Scientist: The target is imidazole glycerol phosphate synthase subunit HisF.

Target sequence: MVAIDGKQTPEGWFCYLNGGRIKTDRNLFEWALEAGRRGAGEILFTSMDHDGVKQGYPNDALKRLSRELTIPVIASGGAGTMEHFRDAFILGEADAALAAGVFHFGEISIPELKKYLYSQNIPVRL

Starting minibinder sequence: GYTVERESDDTWVVRDEDGRELARVDGDRLRLEALNDAEFDLSNVVAISLWVVEEDPSEAYIIIEWITKDGNTHVLVIRVRPN

The predicted pose of the binder on its target:
């Protein structure tokens, strides 16, 4: 799994380092394709502008990654509602969506997400 | 349909309709054949649960929820495509 942190600029999407503090000269899509060619099993894509903002995922960028890559794409950071998870799949065509902190105090209820996505639950560890 | 089965005290497996393994929790490891064998380390995890949601026509979602020792909740939702 190759983790890619990216941010949209006027010149396009670029890879960032150091938790999004350092812009690189690497185009996001070119690097993701190269990572796939180098044998990456899947891409974990985090948008620095969307992470922790809870306004959803960058679905246009996700869609491009999902269509250009032959390996799974995991959307990371940005979900603030149950619809954001669904949109990552429908609009972004992602293979998975990961969120943290979105369930902190009243933002999304895990029981409500489970109801939204009806399920079979088995606790694995206490 | 899809199944979630306990194979041992520390092992749970999600399988598709053909019996293929899609996800496995095995001690401190989460392995996801549905995501090209992606692996997550669970050693910092104090609680984890697995869910399968089946939708017509023939889509499924695996929902994995875990709580880390710092109290943060994480949710991974995996879209399983037939093919």
């Amino acid at each position: 799994m190759v983790a890619i942190d990216g941010k949209q600029t006027p010149e396009g999407w670029f890879c960032y380092l150091n938790g999004g503090r350092i812009k690189t000269d690497r185009n996001l899509f070119e690097w993701a394709l190269e990572a796939g060619r180098r044998g990456a099993g899947e891409i974990l894509f985090t948008s620095m502008d969307h992470d922790g903002v809870k306004q959803g995922y960058p679905n246009d960028a996700l869609k491009r990654l999902s269509r250009e890559l032959t390996i799974p794409v995991i959307a990371s950071g940005g979900a603030g509602t149950m619809e954001h998870f669904r949109d990552a799949f429908i609009l972004g065509e992602a293979d998975a969506a990961l969120a943290a902190g979105v369930f902190h105090f009243g933002e999304i209820s895990i029981p409500e997400l489970k109801k939204y996505l009806y399920s079979q639950n088995i606790p694995v560890r206490l | 349909g899809y199944t979630v089965e306990r194979e041992s005290d520390d092992t749970w497996v999600v399988r598709d309709e053909d019996g293929r393994e899609l996800a496995r929790v095995d001690g401190d490891r989460l392995r996801l054949e549905a995501l090209n064998d992606a692996e997550f380390d669970l050693s910092n995890v104090v609680a984890i649960s697995l869910w399968v949601v089946e939708e017509d026509p023939s889509e499924a979602y695996i929902i994995i929820e875990w709580i880390t020792k710092d109290g943060n909740t994480h949710v991974l939702v995996i879209r399983v495509r037939p093919n």

Colleague: The structures and outcomes we discuss are computed predictions, plausible but not confirmed by measurement.

Scientist: The first trial makes T3V+N36M+A38S in the binder. T3 has no steady contact with the target. N36, in a loop, hydrogen-bonds to the backbone of target G41 and rests against G41 and P72, while A38, in a strand, touches target E42. What happens?

Colleague: The combination is predicted to weaken binding, so the starting design remains the parent sequence. No reliable bound arrangement emerges, which leaves no new contacts to read. Methionine cannot donate asparagine's side-chain hydrogen bond, which may contribute, but no mutation is isolated here.

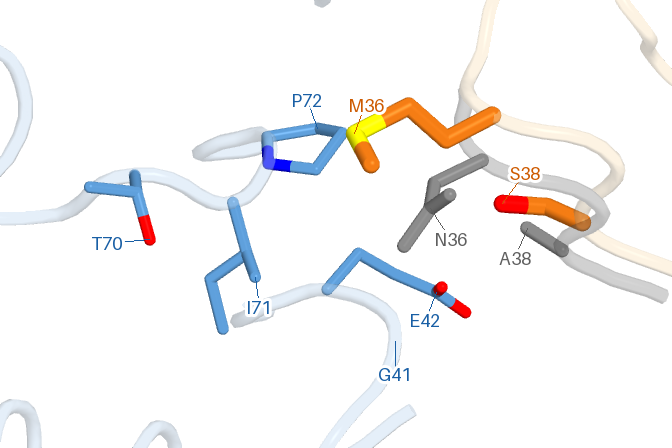
Binder N36M+A38S near target G41, E42 and P72, with old side chains gray, new ones orange and target residues blue. Dashes in these pictures mark polar contacts in a single prediction; the description keeps to bonds found in a majority of the models.

Scientist: What about D28W+V77Y? Loop residue D28 has no lasting target contact. V77 sits in a strand, pairing its backbone with target A97 and packing against target F85 and F89.

Colleague: That pair is expected to reduce affinity and is dropped. W28 finds no partner, and Y77 keeps valine's contacts, but the binder shifts. Tyrosine's rigid, polar-tipped ring may fit this hydrophobic patch poorly, though D28W could share the blame.

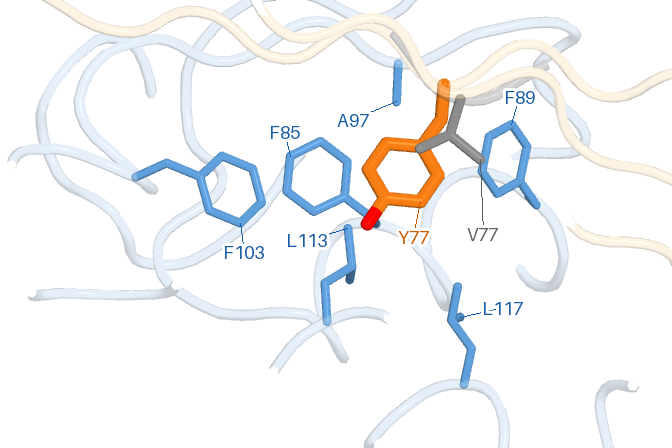
Binder V77Y with target F85, F89 and A97.

Scientist: And L35I+L76I? Loop residue L35 lies against target I74, D95 and A96, and strand residue L76 against target L98.

Colleague: Predicted binding is essentially unchanged, and the parent sequence stays. Both isoleucines keep the old contacts, with I35 adding target P72 and I76 adding target A96. These sites seem to tolerate a differently branched side chain of the same size.

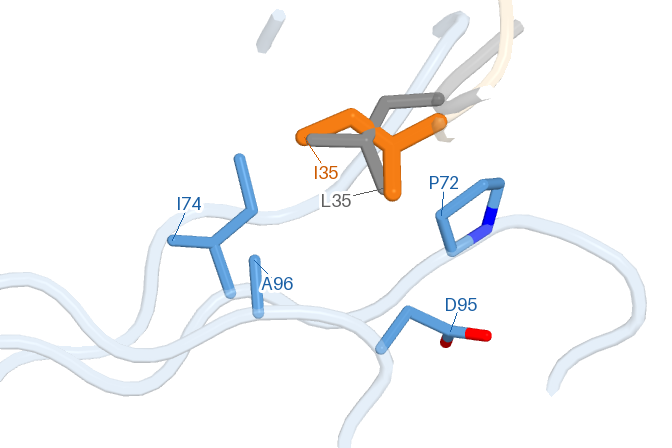
Binder L35I among target P72, I74, D95 and A96.

Scientist: W12V+L35W+V52S changes that same leucine beside target I74, D95 and A96, plus two strand residues with no steady target contact. How does it fare?

Colleague: It is a large predicted loss and is discarded. The binder cannot be placed on the target with confidence. Tryptophan may be too bulky at binder position 35, or replacing hydrophobic W12 and V52 may undermine the binder's own fold.

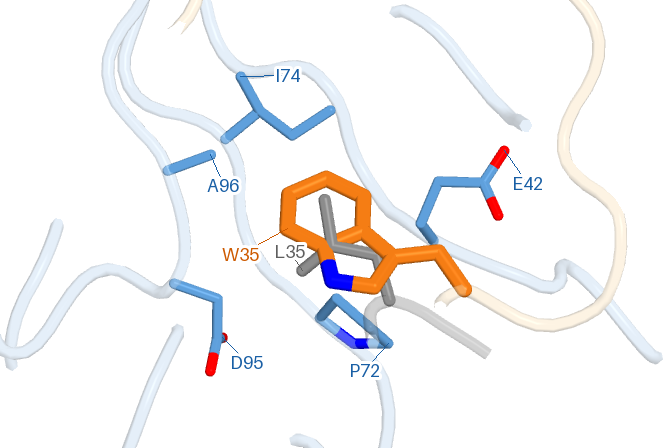
Binder L35W with target E42, P72, I74, D95 and A96.

Scientist: Next is L50I+W51D+E65V, all in strands. L50 has no regular target partner, W51 leans on target K114, and E65 on target I110.

Colleague: Expected affinity stays about level, so none is kept. D51 still touches target K114 and adds a salt bridge to it, V65 still meets target I110, and I50 stays uninvolved. The charge pair may simply make up for the lost aromatic surface, or the mutations may offset each other.

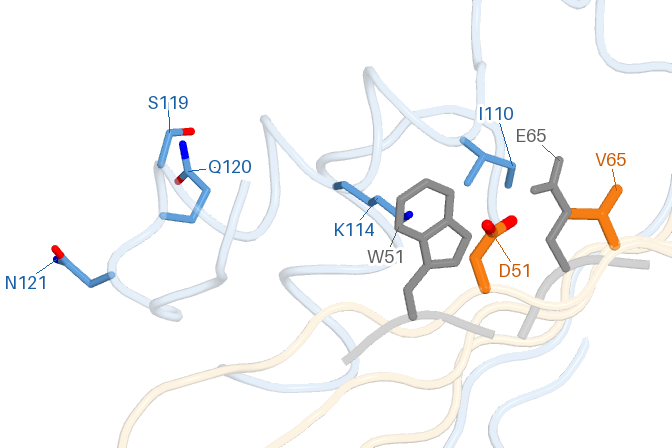
Binder W51D+E65V beside target I110 and K114.

Scientist: What does Y2R+L76I do? Y2 is a loop residue without a stable target contact, and L76 touches target L98.

Colleague: It makes no appreciable difference to predicted binding, and the parent sequence stands. R2 does not engage the target, while I76 again reaches target A96 as well as L98. In both trials containing L76I, that extra contact brings no evident benefit.

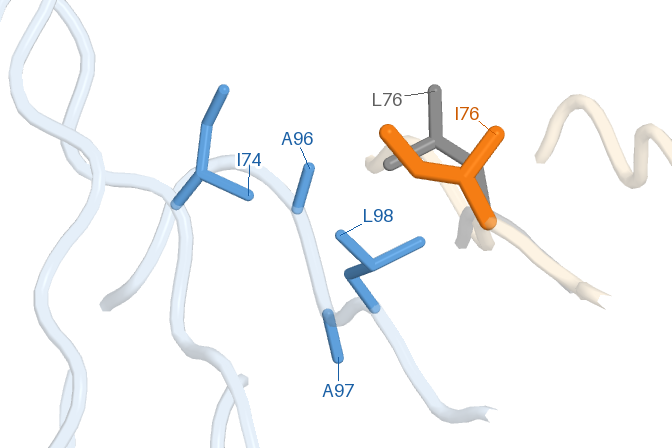
Binder L76I near target A96 and L98.

Scientist: How about E65F+V77M? E65 contacts target I110, and V77 has its packing against target F85 and F89 and its backbone bond to A97.

Colleague: The complex is predicted to be about as stable as before, so neither carries forward. The binder shifts, F65 trades target I110 for F103 and L113, and M77 adds target M82 to valine's contacts. Binder V4 and W12 now reach target P123, and binder I67 reaches target L113. However, binder N36 stops packing against target G41, and binder W51 leaves target K114. The gains and losses plausibly cancel.

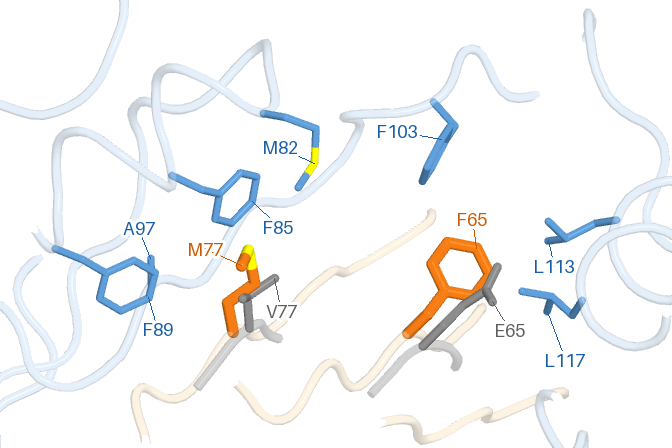
Binder E65F+V77M with target M82, F85, F89, F103 and L113.

Scientist: Then I48V+R79Y, both in strands. I48 has no consistent target contact. R79 packs against target F89, hydrogen-bonds to its backbone, and pairs backbone to backbone with target D95.

Colleague: Neither a gain nor a loss is predicted, and the parent sequence is retained. Y79 loses the hydrogen bond to target F89 but keeps the packing and backbone pairing, while V48 grazes target I122, P123 and V124. That side-chain hydrogen bond looks dispensable.

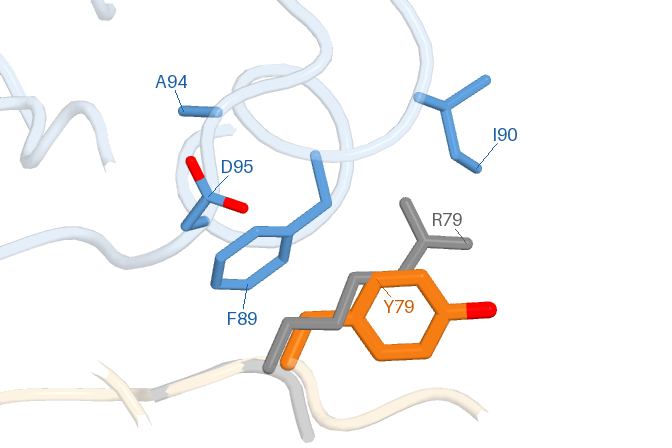
Binder R79Y beside target F89 and D95.

Scientist: D28V+R79K replaces the same arginine next to target F89 and D95, along with the noncontacting D28. What comes of it?

Colleague: Affinity is expected to remain similar, and the pair is left behind. V28 makes no steady contact. K79, like tyrosine, keeps the packing on target F89 and the pairing with D95 without the side-chain hydrogen bond. A long or aromatic side chain apparently suffices here.

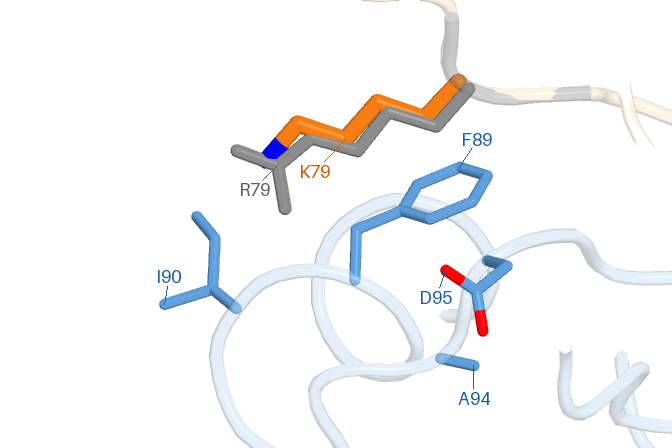
Binder R79K with target F89, A94 and D95.

Scientist: And I63F+R81F? Strand residue I63 only brushes target L117, and loop residue R81 forms a salt bridge with target D95.

Colleague: Modelled binding hardly moves, so the parent sequence is unchanged. The binder repositions, with F63 against target L113 and L117 and binder W51 reaching target I110, but F81 loses touch with the target. Added hydrophobic packing may compensate for the missing salt bridge.

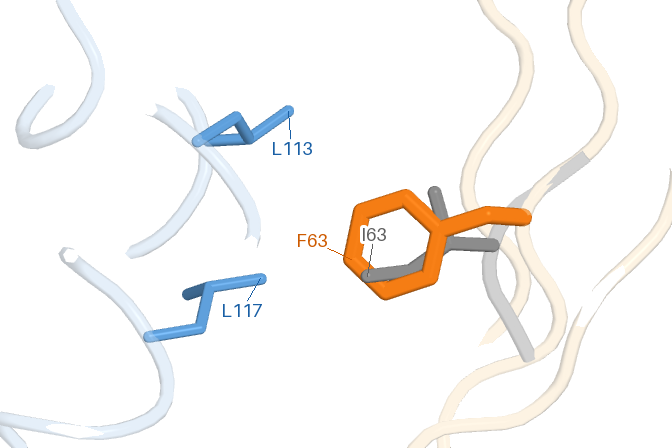
Binder I63F next to target L113 and L117.

Scientist: What about W51D+V77I? W51 rests on target K114, while V77 meets target F85 and F89 and pairs with A97.

Colleague: This is predicted to strengthen binding, and it becomes the parent sequence. D51 forms the salt bridge with target K114. I77 keeps valine's contacts and extends to target L113 and L117, so its extra carbon probably fills hydrophobic space that tyrosine and methionine do not. W51D also appears in an earlier neutral trial, which points toward V77I, but the other mutations there prevent a clean assignment.

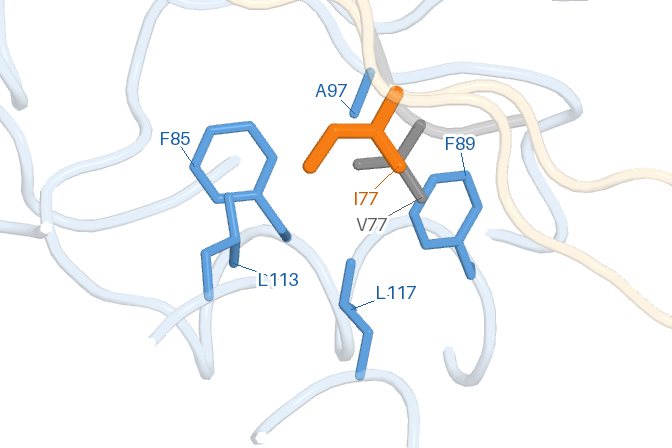
Binder V77I among target F85, F89, L113 and L117.

Scientist: On that background comes D37H+I63K+R79I, all in strands. D37 skims target E42, I63 now packs against target K114, and R79 lies on target F89 and pairs with D95.

Colleague: These are predicted to destabilize the complex greatly and are rejected. The binder shifts, H37 still only skims target E42, and K63 just grazes target I110. I79 keeps target F89 but loses the backbone pairing. Binder D51 also loses its packing and salt bridge with target K114, and binder Y61 leaves target F89. Placing a lysine beside the positive target K114 may cause repulsion, though R79I may also disturb the strand.

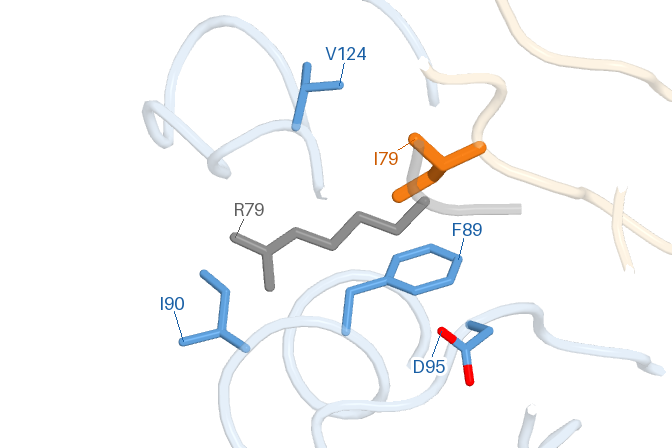
Binder R79I near target F89, D95 and V124.

Scientist: How does L35F+V75I do? L35 touches target I74, D95 and A96, and strand residue V75 pairs its backbone with target A99.

Colleague: The result is a predicted loss, so both are set aside. The old contacts persist, F35 adds target E42 and P72, and I75 packs against target F85, A99 and F103. The contacts do not explain the loss, although crowding by the larger side chains is possible.

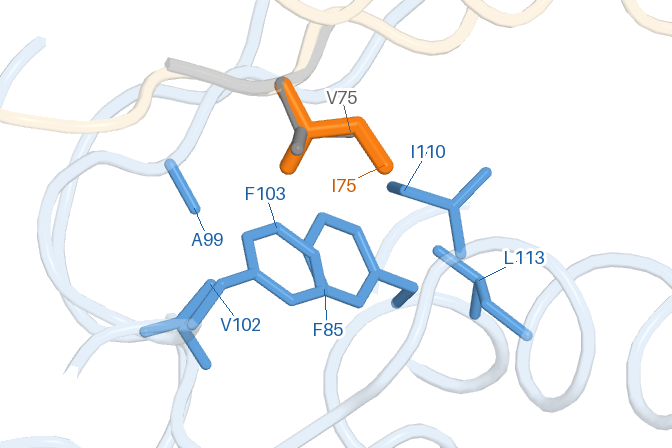
Binder V75I with target F85, A99 and F103.

Scientist: Now E7F+E55Q. Strand residue E7 has no steady target partner, and loop residue E55 lightly touches target Y118.

Colleague: Together they are expected to enhance affinity, and both join the parent sequence. Q55 hydrogen-bonds to the backbone of target L117, while F7 stays out of the interface. Glutamine's amide can donate a hydrogen bond to a backbone carbonyl, which charged glutamate cannot. That is a likely reason, though an indirect effect of E7F remains possible.

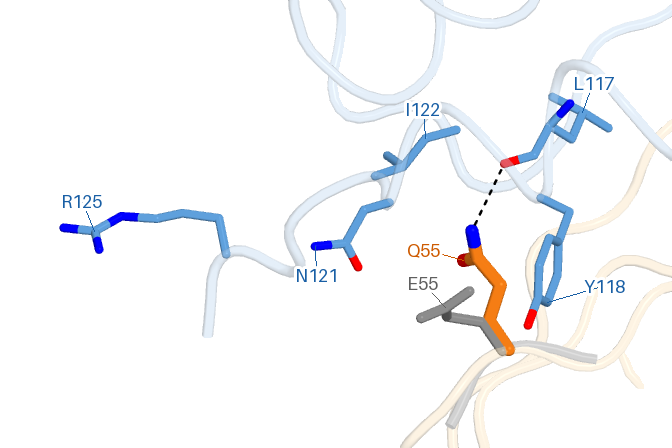
Binder E55Q beside target L117 and Y118.

Scientist: What follows from L35V+I63T? L35 sits against target I74, D95 and A96, and I63 now contacts target I110, K114 and L117.

Colleague: They are predicted to weaken binding sharply, and neither is adopted. V35 touches only target P72 and I74, T63 retains only target K114, and binder Q55 loses its hydrogen bond to target L117. Both replacements are smaller and threonine is polar, so they probably leave hydrophobic surface poorly covered. Their shares cannot be separated.

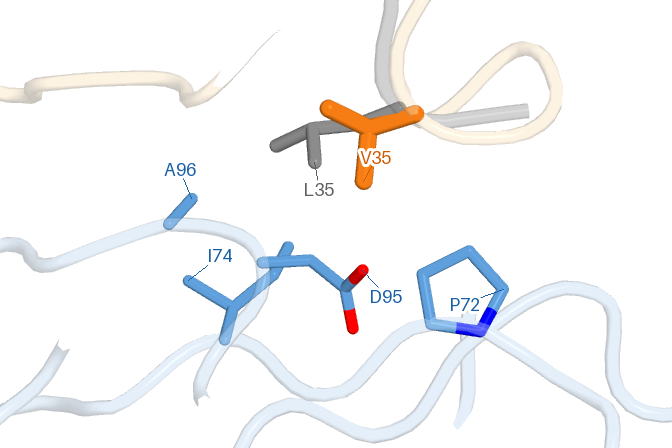
Binder L35V with target P72, I74, D95 and A96.

Scientist: And Q55P+Y61L+N72T? Q55 has that hydrogen bond to target L117. In the strands, Y61 packs against target F89 and L117, and N72 has no stable target contact.

Colleague: This set is predicted to stabilize the complex and becomes the parent sequence. P55 gives up the hydrogen bond and rests on target Y118, L61 keeps only target L117, and T72 brushes target A100, G101 and H104. Binder R79 gains hydrogen bonds to the backbones of target A94 and P123 and packs against target R125, while binder I77 loses target L113. Proline often stacks well on aromatic rings and may stiffen the loop, but the credit belongs to the set.

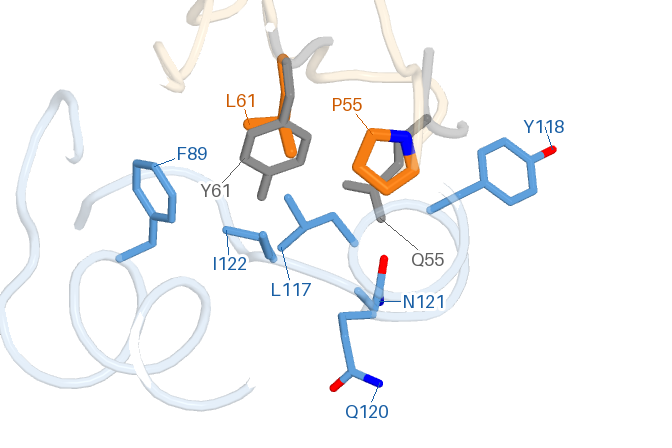
Binder Q55P+Y61L near target F89, L117 and Y118.

Scientist: What about V45A+E59A, both in loops? V45 has no lasting target contact, and E59 only grazes target I122, P123 and V124.

Colleague: Predicted affinity is about the same, so the parent sequence stays. A45 remains uninvolved, A59 touches target N121, and binder S58 gains a backbone hydrogen bond with target V124. These loop contacts apparently add little.

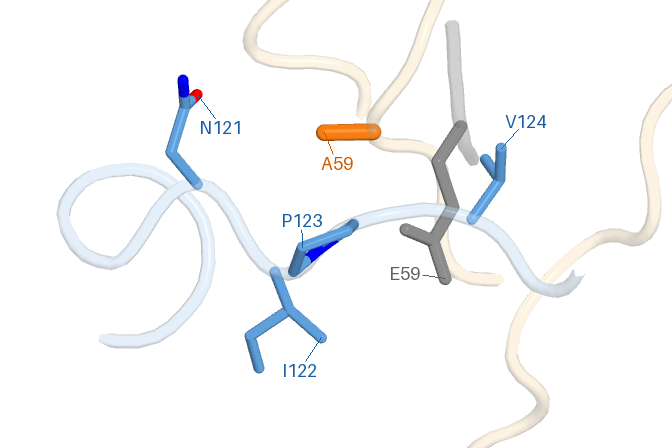
Binder E59A with target N121, I122, P123 and V124.

Scientist: Which design is best overall?

Colleague: The one carrying E7F+W51D+E55P+Y61L+N72T+V77I relative to the start. It represents a large predicted gain, and its interface is modelled with confidence.

Final sequence: GYTVERFSDDTWVVRDEDGRELARVDGDRLRLEALNDAEFDLSNVVAISLDVVEPDPSEALIIIEWITKDGTTHVLIIRVRPN

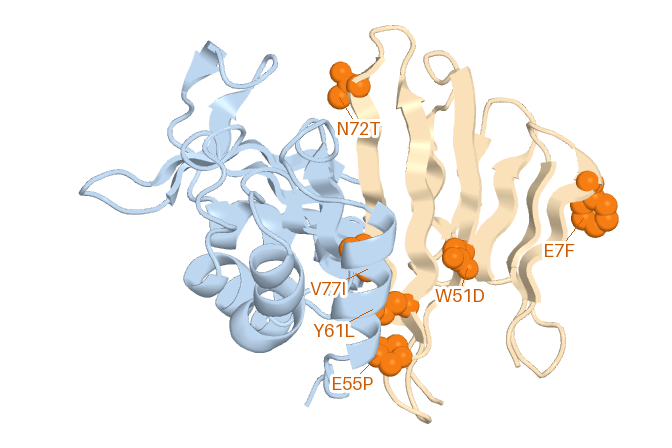
The whole final complex, with the target pale blue, the binder pale orange and side chains that differ from the start as orange spheres.

Scientist: So what does this target want from a binder?

Colleague: The predictions favor a binder strand whose residues 73, 75, 77 and 79 pair backbones with target G101, A99, A97 and D95. Isoleucine suits binder position 77, against target F85, F89 and L117. Binder position 79 accepts arginine, lysine or tyrosine over target F89.

Around that strand, they favor leucine or isoleucine at binder position 35 against target I74 and A96, with binder N36 kept beside target G41. Facing the target helix, the preferred design has a hydrophobic residue at binder position 63, aspartate at 51 opposite target K114, leucine at 61 on target L117, and proline at 55 on target Y118.

They disfavor combinations that put an aromatic residue or valine at binder position 35, lysine or threonine at 63, tyrosine at 77, or isoleucine at 75 or 79. Because the mutations come in groups, each preference is an inference, but side chains of fitting size and chemistry appear to matter more than simply adding contacts.